# Nanobody mutations against a Spiroplasma YlxR domain-containing protein

Target sequence: MVNKQIILRKDVASNKMYPKQEMIRIVKNNEGQIFIDLSKKANGRGAYLKPDPQAVEKIKKTRALERCLKVKITPEIYDLILKEINDNWD

Starting nanobody (both chains are numbered sequentially): QVQLVESGGGLVQAGGSLRLSCAASERLSDTYIMGWFRQAPGKEREFVAAISRSGRYTDYADSVKGRFTISRDNNKNTISLQMNSLKPEDTAVYYCAATRVLYDRYLERGVDHWGQGTQVTVSS

Every structure, gain, loss and neutral effect described here is computed rather than measured.

## The CDR3 loop

Q: How would V101R, in the binder's CDR3, change the interaction with the target?

A: It is predicted to weaken it. Neither the starting design nor the mutant settles into a reliable position on the target, so contacts cannot explain the difference.

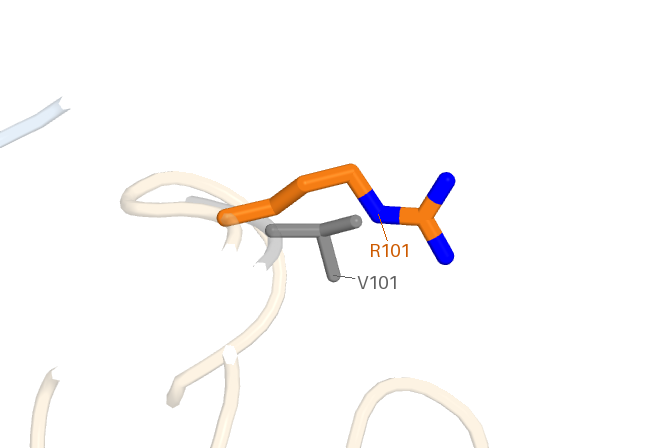
V101R, with the old binder laid onto the new pose and no target residue near enough to draw; close-ups show old side chains in gray, new ones in orange and target residues in blue. These views use one predicted model apiece and draw its polar contacts as dashes; the text follows the consensus of the predictions, so the two can differ.

Q: Is the CDR3 mutant R100T/D104V a better binder than the starting design?

A: Yes, it is predicted to be far better, and it becomes the current lead. A defined pose emerges: Thr100 forms a backbone-to-backbone hydrogen bond with target Leu38 and rests against Ser39, while Val104 packs against the target's helical Glu76 and Ile77. Removing an acid from beside Glu76 plausibly helps, but the two mutations share the credit.

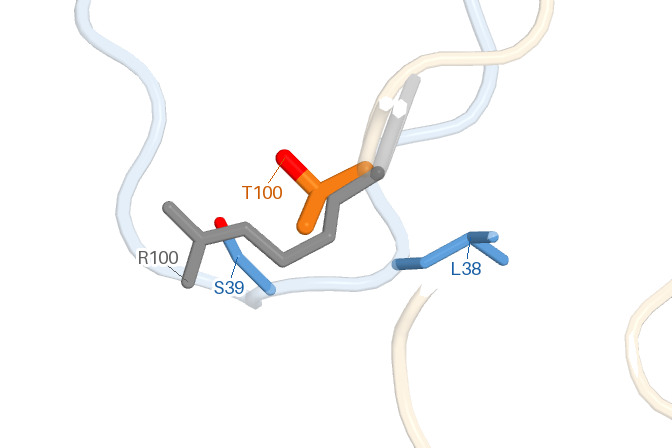
R100T beside target Leu38 and Ser39.

## Contacts across the three loops

Q: What affinity change is expected for R53W in CDR2 with T100N in CDR3?

A: A large predicted decrease. In the lead, Arg53 forms a salt bridge with target Glu84 and lies against Leu38 and Asn88, while Thr100 bonds to Leu38. The mutant has no dependable pose. Tryptophan cannot replace the charge pairing, though either mutation could be responsible.

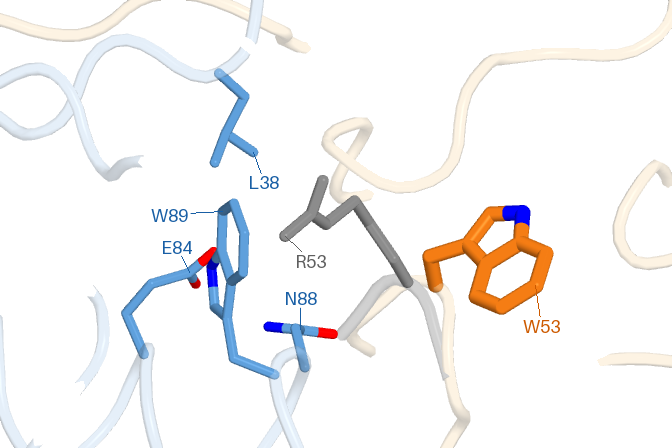
R53W laid onto the earlier design's pose, with target Leu38, Glu84, Asn88 and Trp89.

Q: Should T31Y in CDR1 with Y103W in CDR3 keep, gain or lose binding?

A: The model expects a loss. Tyr31 only grazes target Leu38, as threonine did, and Trp103 covers the same target residues as tyrosine, Gln33 and Phe35. The larger side chains find no new partners, and the contacts leave the decline unexplained.

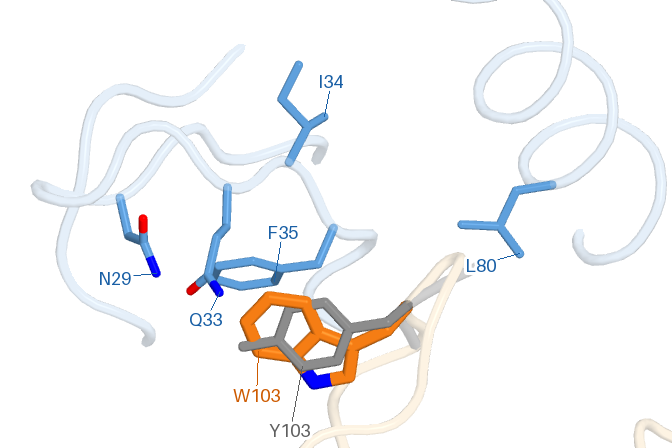
Y103W among target Asn29, Gln33, Ile34, Phe35 and Leu80.

Q: How would R56G in CDR2 with V104N in CDR3 affect the interaction?

A: It is predicted to weaken it greatly. Arg56's salt bridge to target Asp90 disappears, and glycine merely brushes Asp87. Polar Asn104 trades valine's packing for faint contact with target Glu76, Ile77 and Leu80. Both losses probably matter.

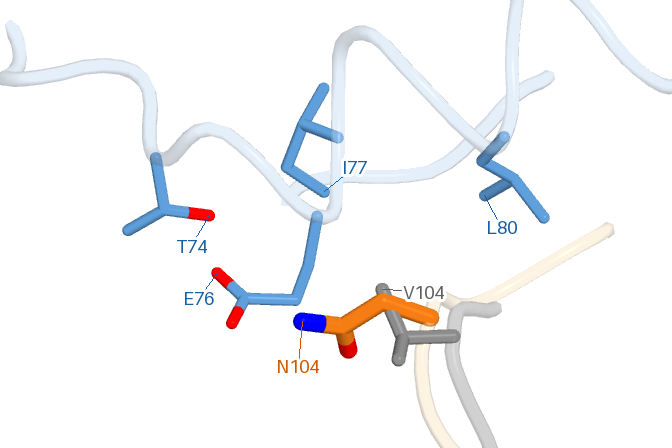
V104N near target Thr74, Glu76, Ile77 and Leu80.

Q: Does L102Y in CDR3 make a better binder than the current lead?

A: No, a poorer one is predicted. Tyrosine preserves leucine's backbone hydrogen bond to target Ile36 and its packing on Ile36 and Leu80, and also reaches Glu84. The contacts show no clear cause for the loss.

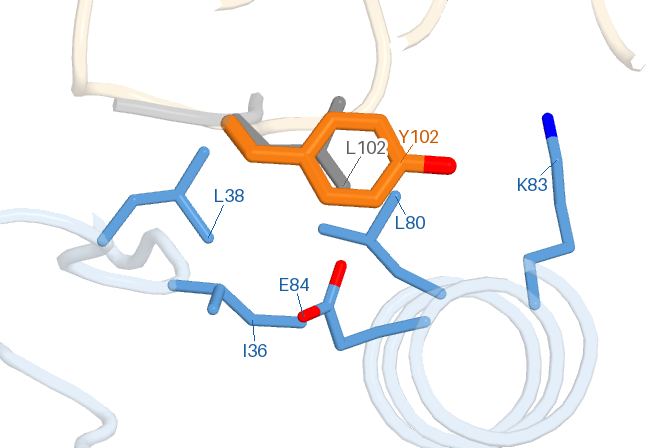
L102Y with target Ile36, Leu38, Leu80, Lys83 and Glu84.

Q: What happens to affinity with R53W in CDR2 and L107T in CDR3?

A: It is expected to decrease. Trp53 gives up arginine's hold on target Glu84, Leu38 and Asn88, while position 107 has no lasting contact either way. Binder Tyr103 also leaves target Gln33. Elsewhere, binder Thr31 gains target Leu38, Val104 gains Leu80, and Arg109 pairs with Glu31. These apparently fail to offset the loss of Arg53.

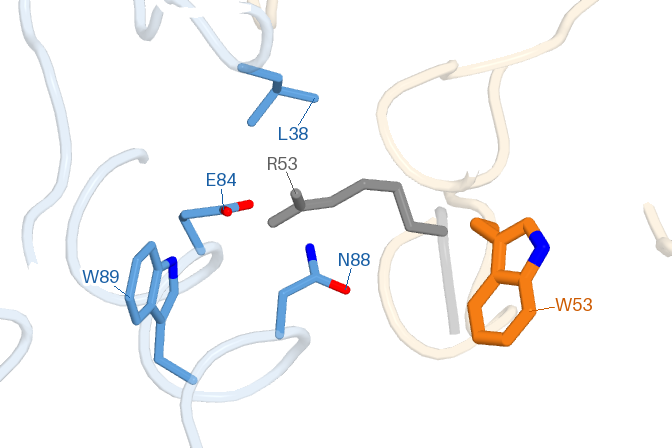
R53W beside target Leu38, Glu84, Asn88 and Trp89.

Q: Would G55H in CDR2 with V101R in CDR3 keep, gain or lose binding?

A: A gain is predicted, and both mutations enter the current lead. Position 55 makes no stable contact before or after, and Arg101 lies against target Phe35 as valine did. Binder Thr31 now packs on target Leu38, but the contacts explain little. V101R alone hurt the starting design, so its effect may depend on context, or His55 may supply the benefit.

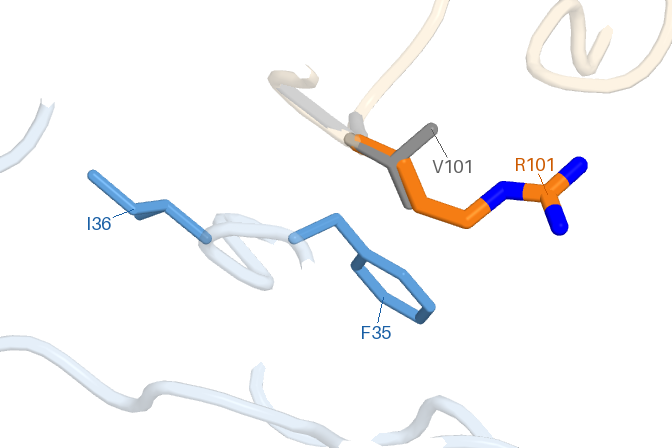
V101R next to target Phe35 and Ile36.

## CDR2 and CDR3 along the target's helix

Q: How would R56Y in CDR2 alter the interaction?

A: The prediction is a much weaker one. In this lead, Arg56 hydrogen-bonds to the backbone of target Asn86, whereas tyrosine simply leans on Asp87. Binder Ser54 gains a hydrogen bond to target Asn88, but Arg53 loses Leu38 and Tyr57 loses its packing on Asp87. A flexible, positive hydrogen-bond donor seems better suited to this acidic stretch.

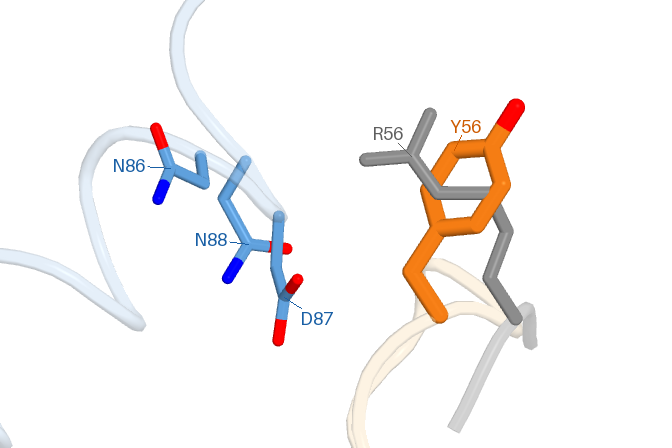
R56Y with target Asn86, Asp87 and Asn88.

Q: Is L102Y a better binder than the current lead, which now includes His55 and Arg101?

A: No, they are predicted to be on par, and Leu102 stays. Tyrosine retains the backbone bond and packing with target Ile36 and Leu80, and adds Lys83 and Glu84. The ring seems tolerated here, but its wider reach brings no advantage.

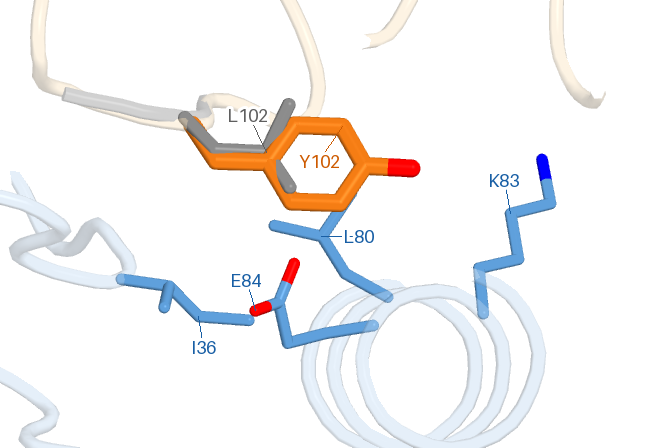
L102Y among target Ile36, Leu80, Lys83 and Glu84.

Q: What affinity change is expected for the CDR2 mutant R56Y/D59E?

A: A predicted decrease. Tyr56 again exchanges the bond to target Asn86 for packing on Asp87, and binder Ser54 again bonds to target Asn88. The drop is smaller than with R56Y alone, so D59E may soften it, although neither acid at 59 steadily touches the target.

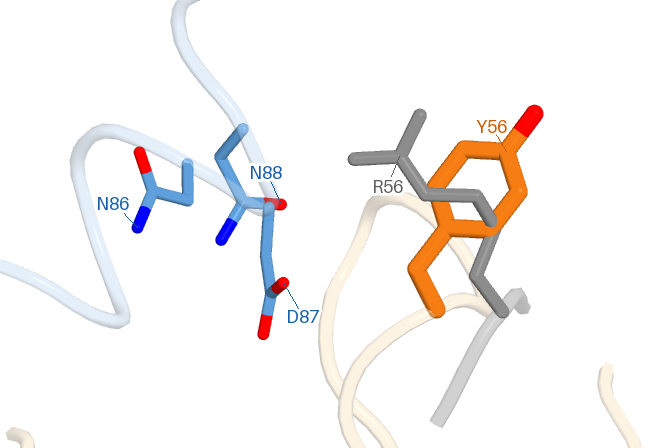
R56Y near target Asn86, Asp87 and Asn88.

Q: Is L107G in CDR3 likely to keep, gain or lose binding?

A: It is predicted to gain, and it becomes the current lead. Neither leucine nor glycine holds a target contact here. However, binder Leu102 now also packs against target Leu38 and Glu84, while Thr31 loses its packing on Leu38. Glycine may let the loop seat Leu102 more snugly.

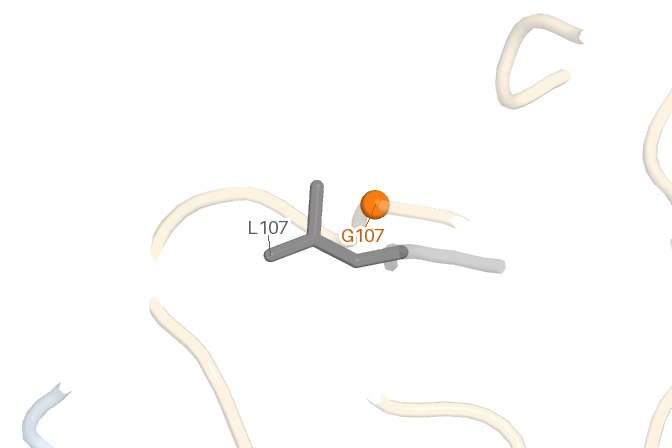
L107G, with no target residue close enough to draw.

Q: How would L102G with Y103W, both in CDR3, change the interaction?

A: It is expected to weaken it sharply. Gly102 keeps the backbone bond to target Ile36 but loses all packing on Ile36, Leu38, Leu80 and Glu84. Trp103 moves from target Gln33 and Phe35 to Leu80. Binder Arg101 gains a hydrogen bond to target Gln33, but Val104 leaves Glu76 and Ile77, and Tyr57 loses its bond to Asn86. Emptying a hydrophobic site probably contributes, though this mutant cannot separate the two mutations.

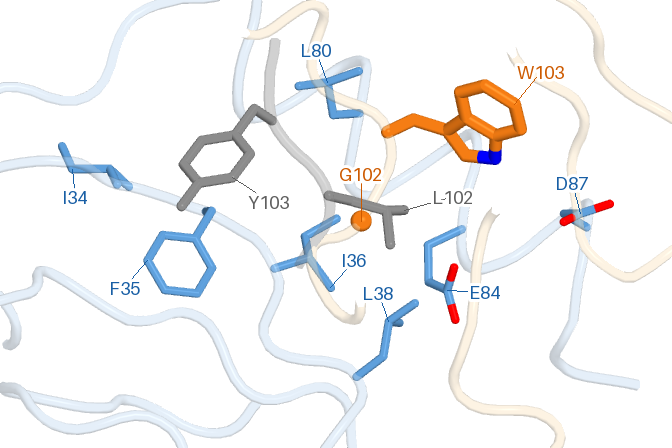
L102G and Y103W with target Ile34, Phe35, Ile36, Leu38, Leu80, Glu84 and Asp87.

## Around the edges of the interface

Q: Does the CDR2 mutant S52N/Y57Q bind better than the current lead?

A: No, the model puts them about level, and the lead stays. Position 52 shifts its light touch from target Asp87 to Asn88. Gln57 packs on target Lys83, replacing tyrosine's bond to Asn86 and packing on Asp87. Binder Ser54 and Arg56 lose their hydrogen bonds to target Asp87 and Asn86, and Thr31 replaces Leu102 against target Leu38. An even outcome despite these losses suggests that no single one of these bonds is essential.

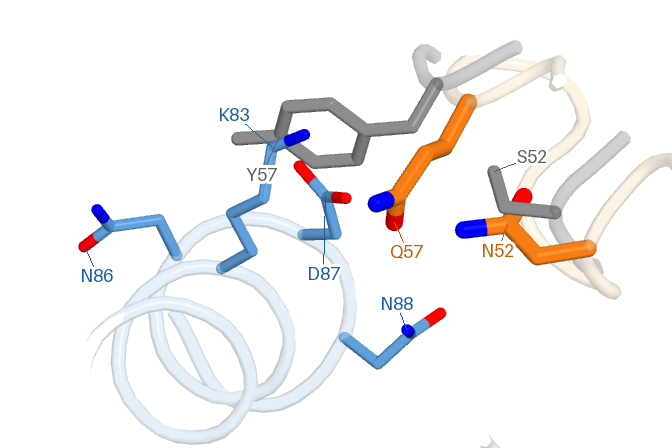
Y57Q and S52N with target Lys83, Asn86, Asp87 and Asn88.

Q: What is the expected affinity change for I33L in CDR1 with V104R in CDR3?

A: A large decrease is predicted. Leu33 loses isoleucine's contact with target Leu38, though binder Thr31 moves against it. Arg104 keeps target Glu76 but abandons Ile77 and Leu80. Binder Ser54 and Tyr57 lose hydrogen bonds, and Leu102 leaves target Glu84. A long, charged side chain probably suits the nonpolar patch poorly, but I33L may also contribute.

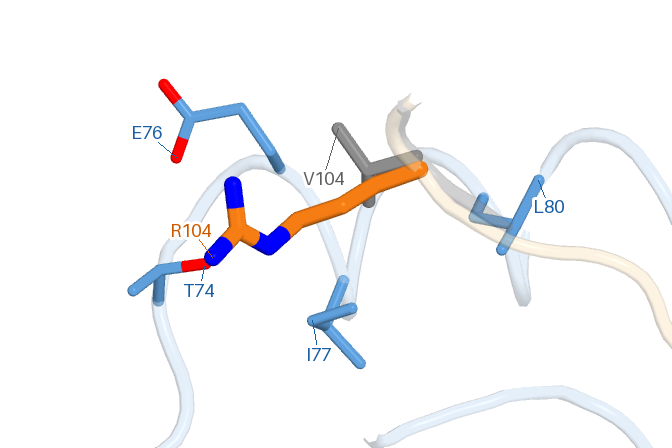
V104R near target Thr74, Glu76, Ile77 and Leu80.

Q: Would R56W in CDR2 with Y103D in CDR3 keep, gain or lose binding?

A: A heavy loss is predicted. The lead's Arg56 bonds to target Asn86 and its Tyr103 covers Gln33 and Phe35, whereas the mutant finds no reliable pose. Aspartate is a poor chemical match for phenylalanine, and tryptophan lacks arginine's charge, so either could be at fault.

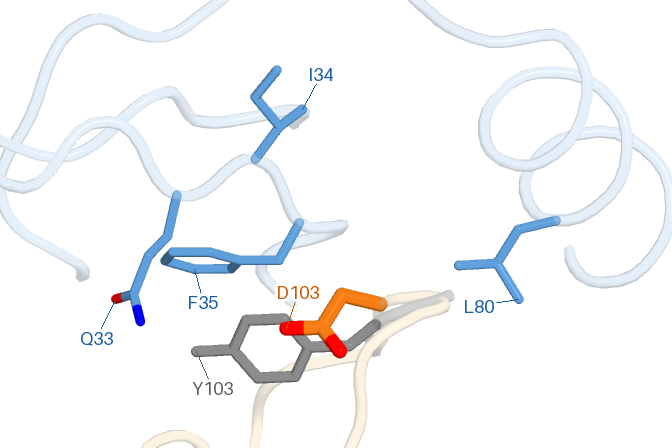
Y103D with target Gln33, Ile34, Phe35 and Leu80.

Q: How would T31W in CDR1 with R56T in CDR2 affect the interaction?

A: It is predicted to weaken it greatly. Trp31 packs on target Leu38, which threonine only skimmed, but Thr56 loses the Asn86 bond and scarcely reaches Lys83 and Asp87. Binder Arg53 leaves target Leu38, and Ser54 and Tyr57 lose their hydrogen bonds. CDR2 appears to loosen as a whole, through either mutation or both.

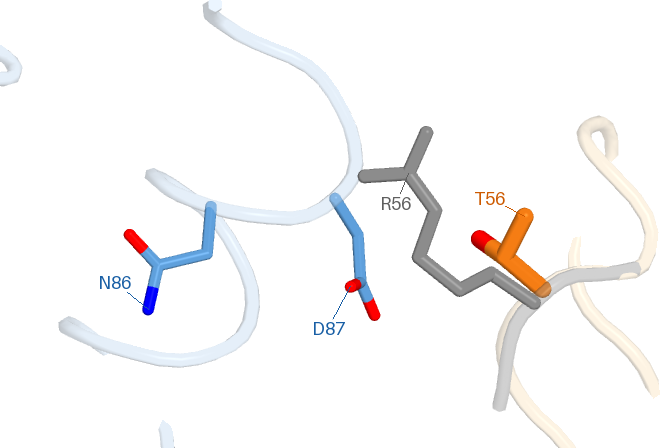
R56T beside target Asn86 and Asp87.

## What this target wants from a binder

The best design carries G55H, R100T, V101R, D104V and L107G. It has a confidently modelled interface and is predicted to bind far better than the start.

Final sequence: QVQLVESGGGLVQAGGSLRLSCAASERLSDTYIMGWFRQAPGKEREFVAAISRSHRYTDYADSVKGRFTISRDNNKNTISLQMNSLKPEDTAVYYCAATTRLYVRYGERGVDHWGQGTQVTVSS

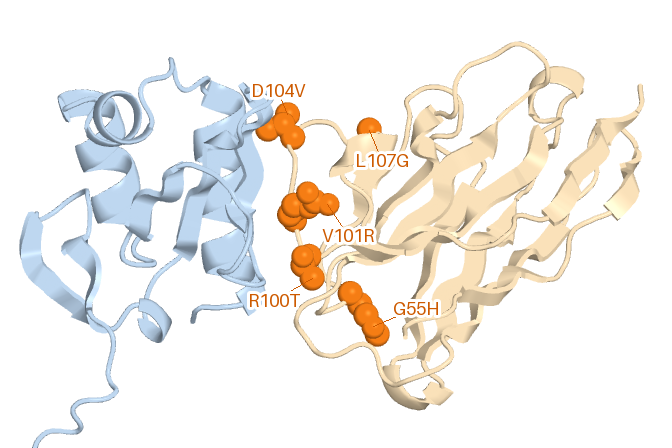
The final complex, with the target pale blue, the binder pale orange and side chains that differ from the start as orange spheres.

The predictions favor a CDR3 whose backbone, at Thr100 and Leu102, hydrogen-bonds to target Leu38 and Ile36. Its side chains cover a largely nonpolar surface: leucine at 102 meets target Ile36, Leu38 and Leu80, tyrosine at 103 meets Gln33 and Phe35, and a compact valine at 104 meets Ile77 and Leu80. Glycine at 107 seems to help indirectly. Around this core, binder Ile33 packs on target Leu38, Arg101 lies on Phe35, and Arg109 pairs with Glu31.

In CDR2, the predictions favor positive, hydrogen-bonding side chains facing the acidic end of the target's helix. Binder Arg53 pairs with target Glu84, and Arg56 bonds to the Asn86 backbone. Ser54 and Tyr57 add hydrogen bonds that appear more replaceable.

The predictions argue against replacing Arg53 or Arg56, shrinking 102 to glycine, placing an acid at 103, or making 104 polar or charged, although most of these were tested only in pairs. Larger aromatic side chains at 31, 102 and 103 never gave a better predicted binder, even when they added contacts.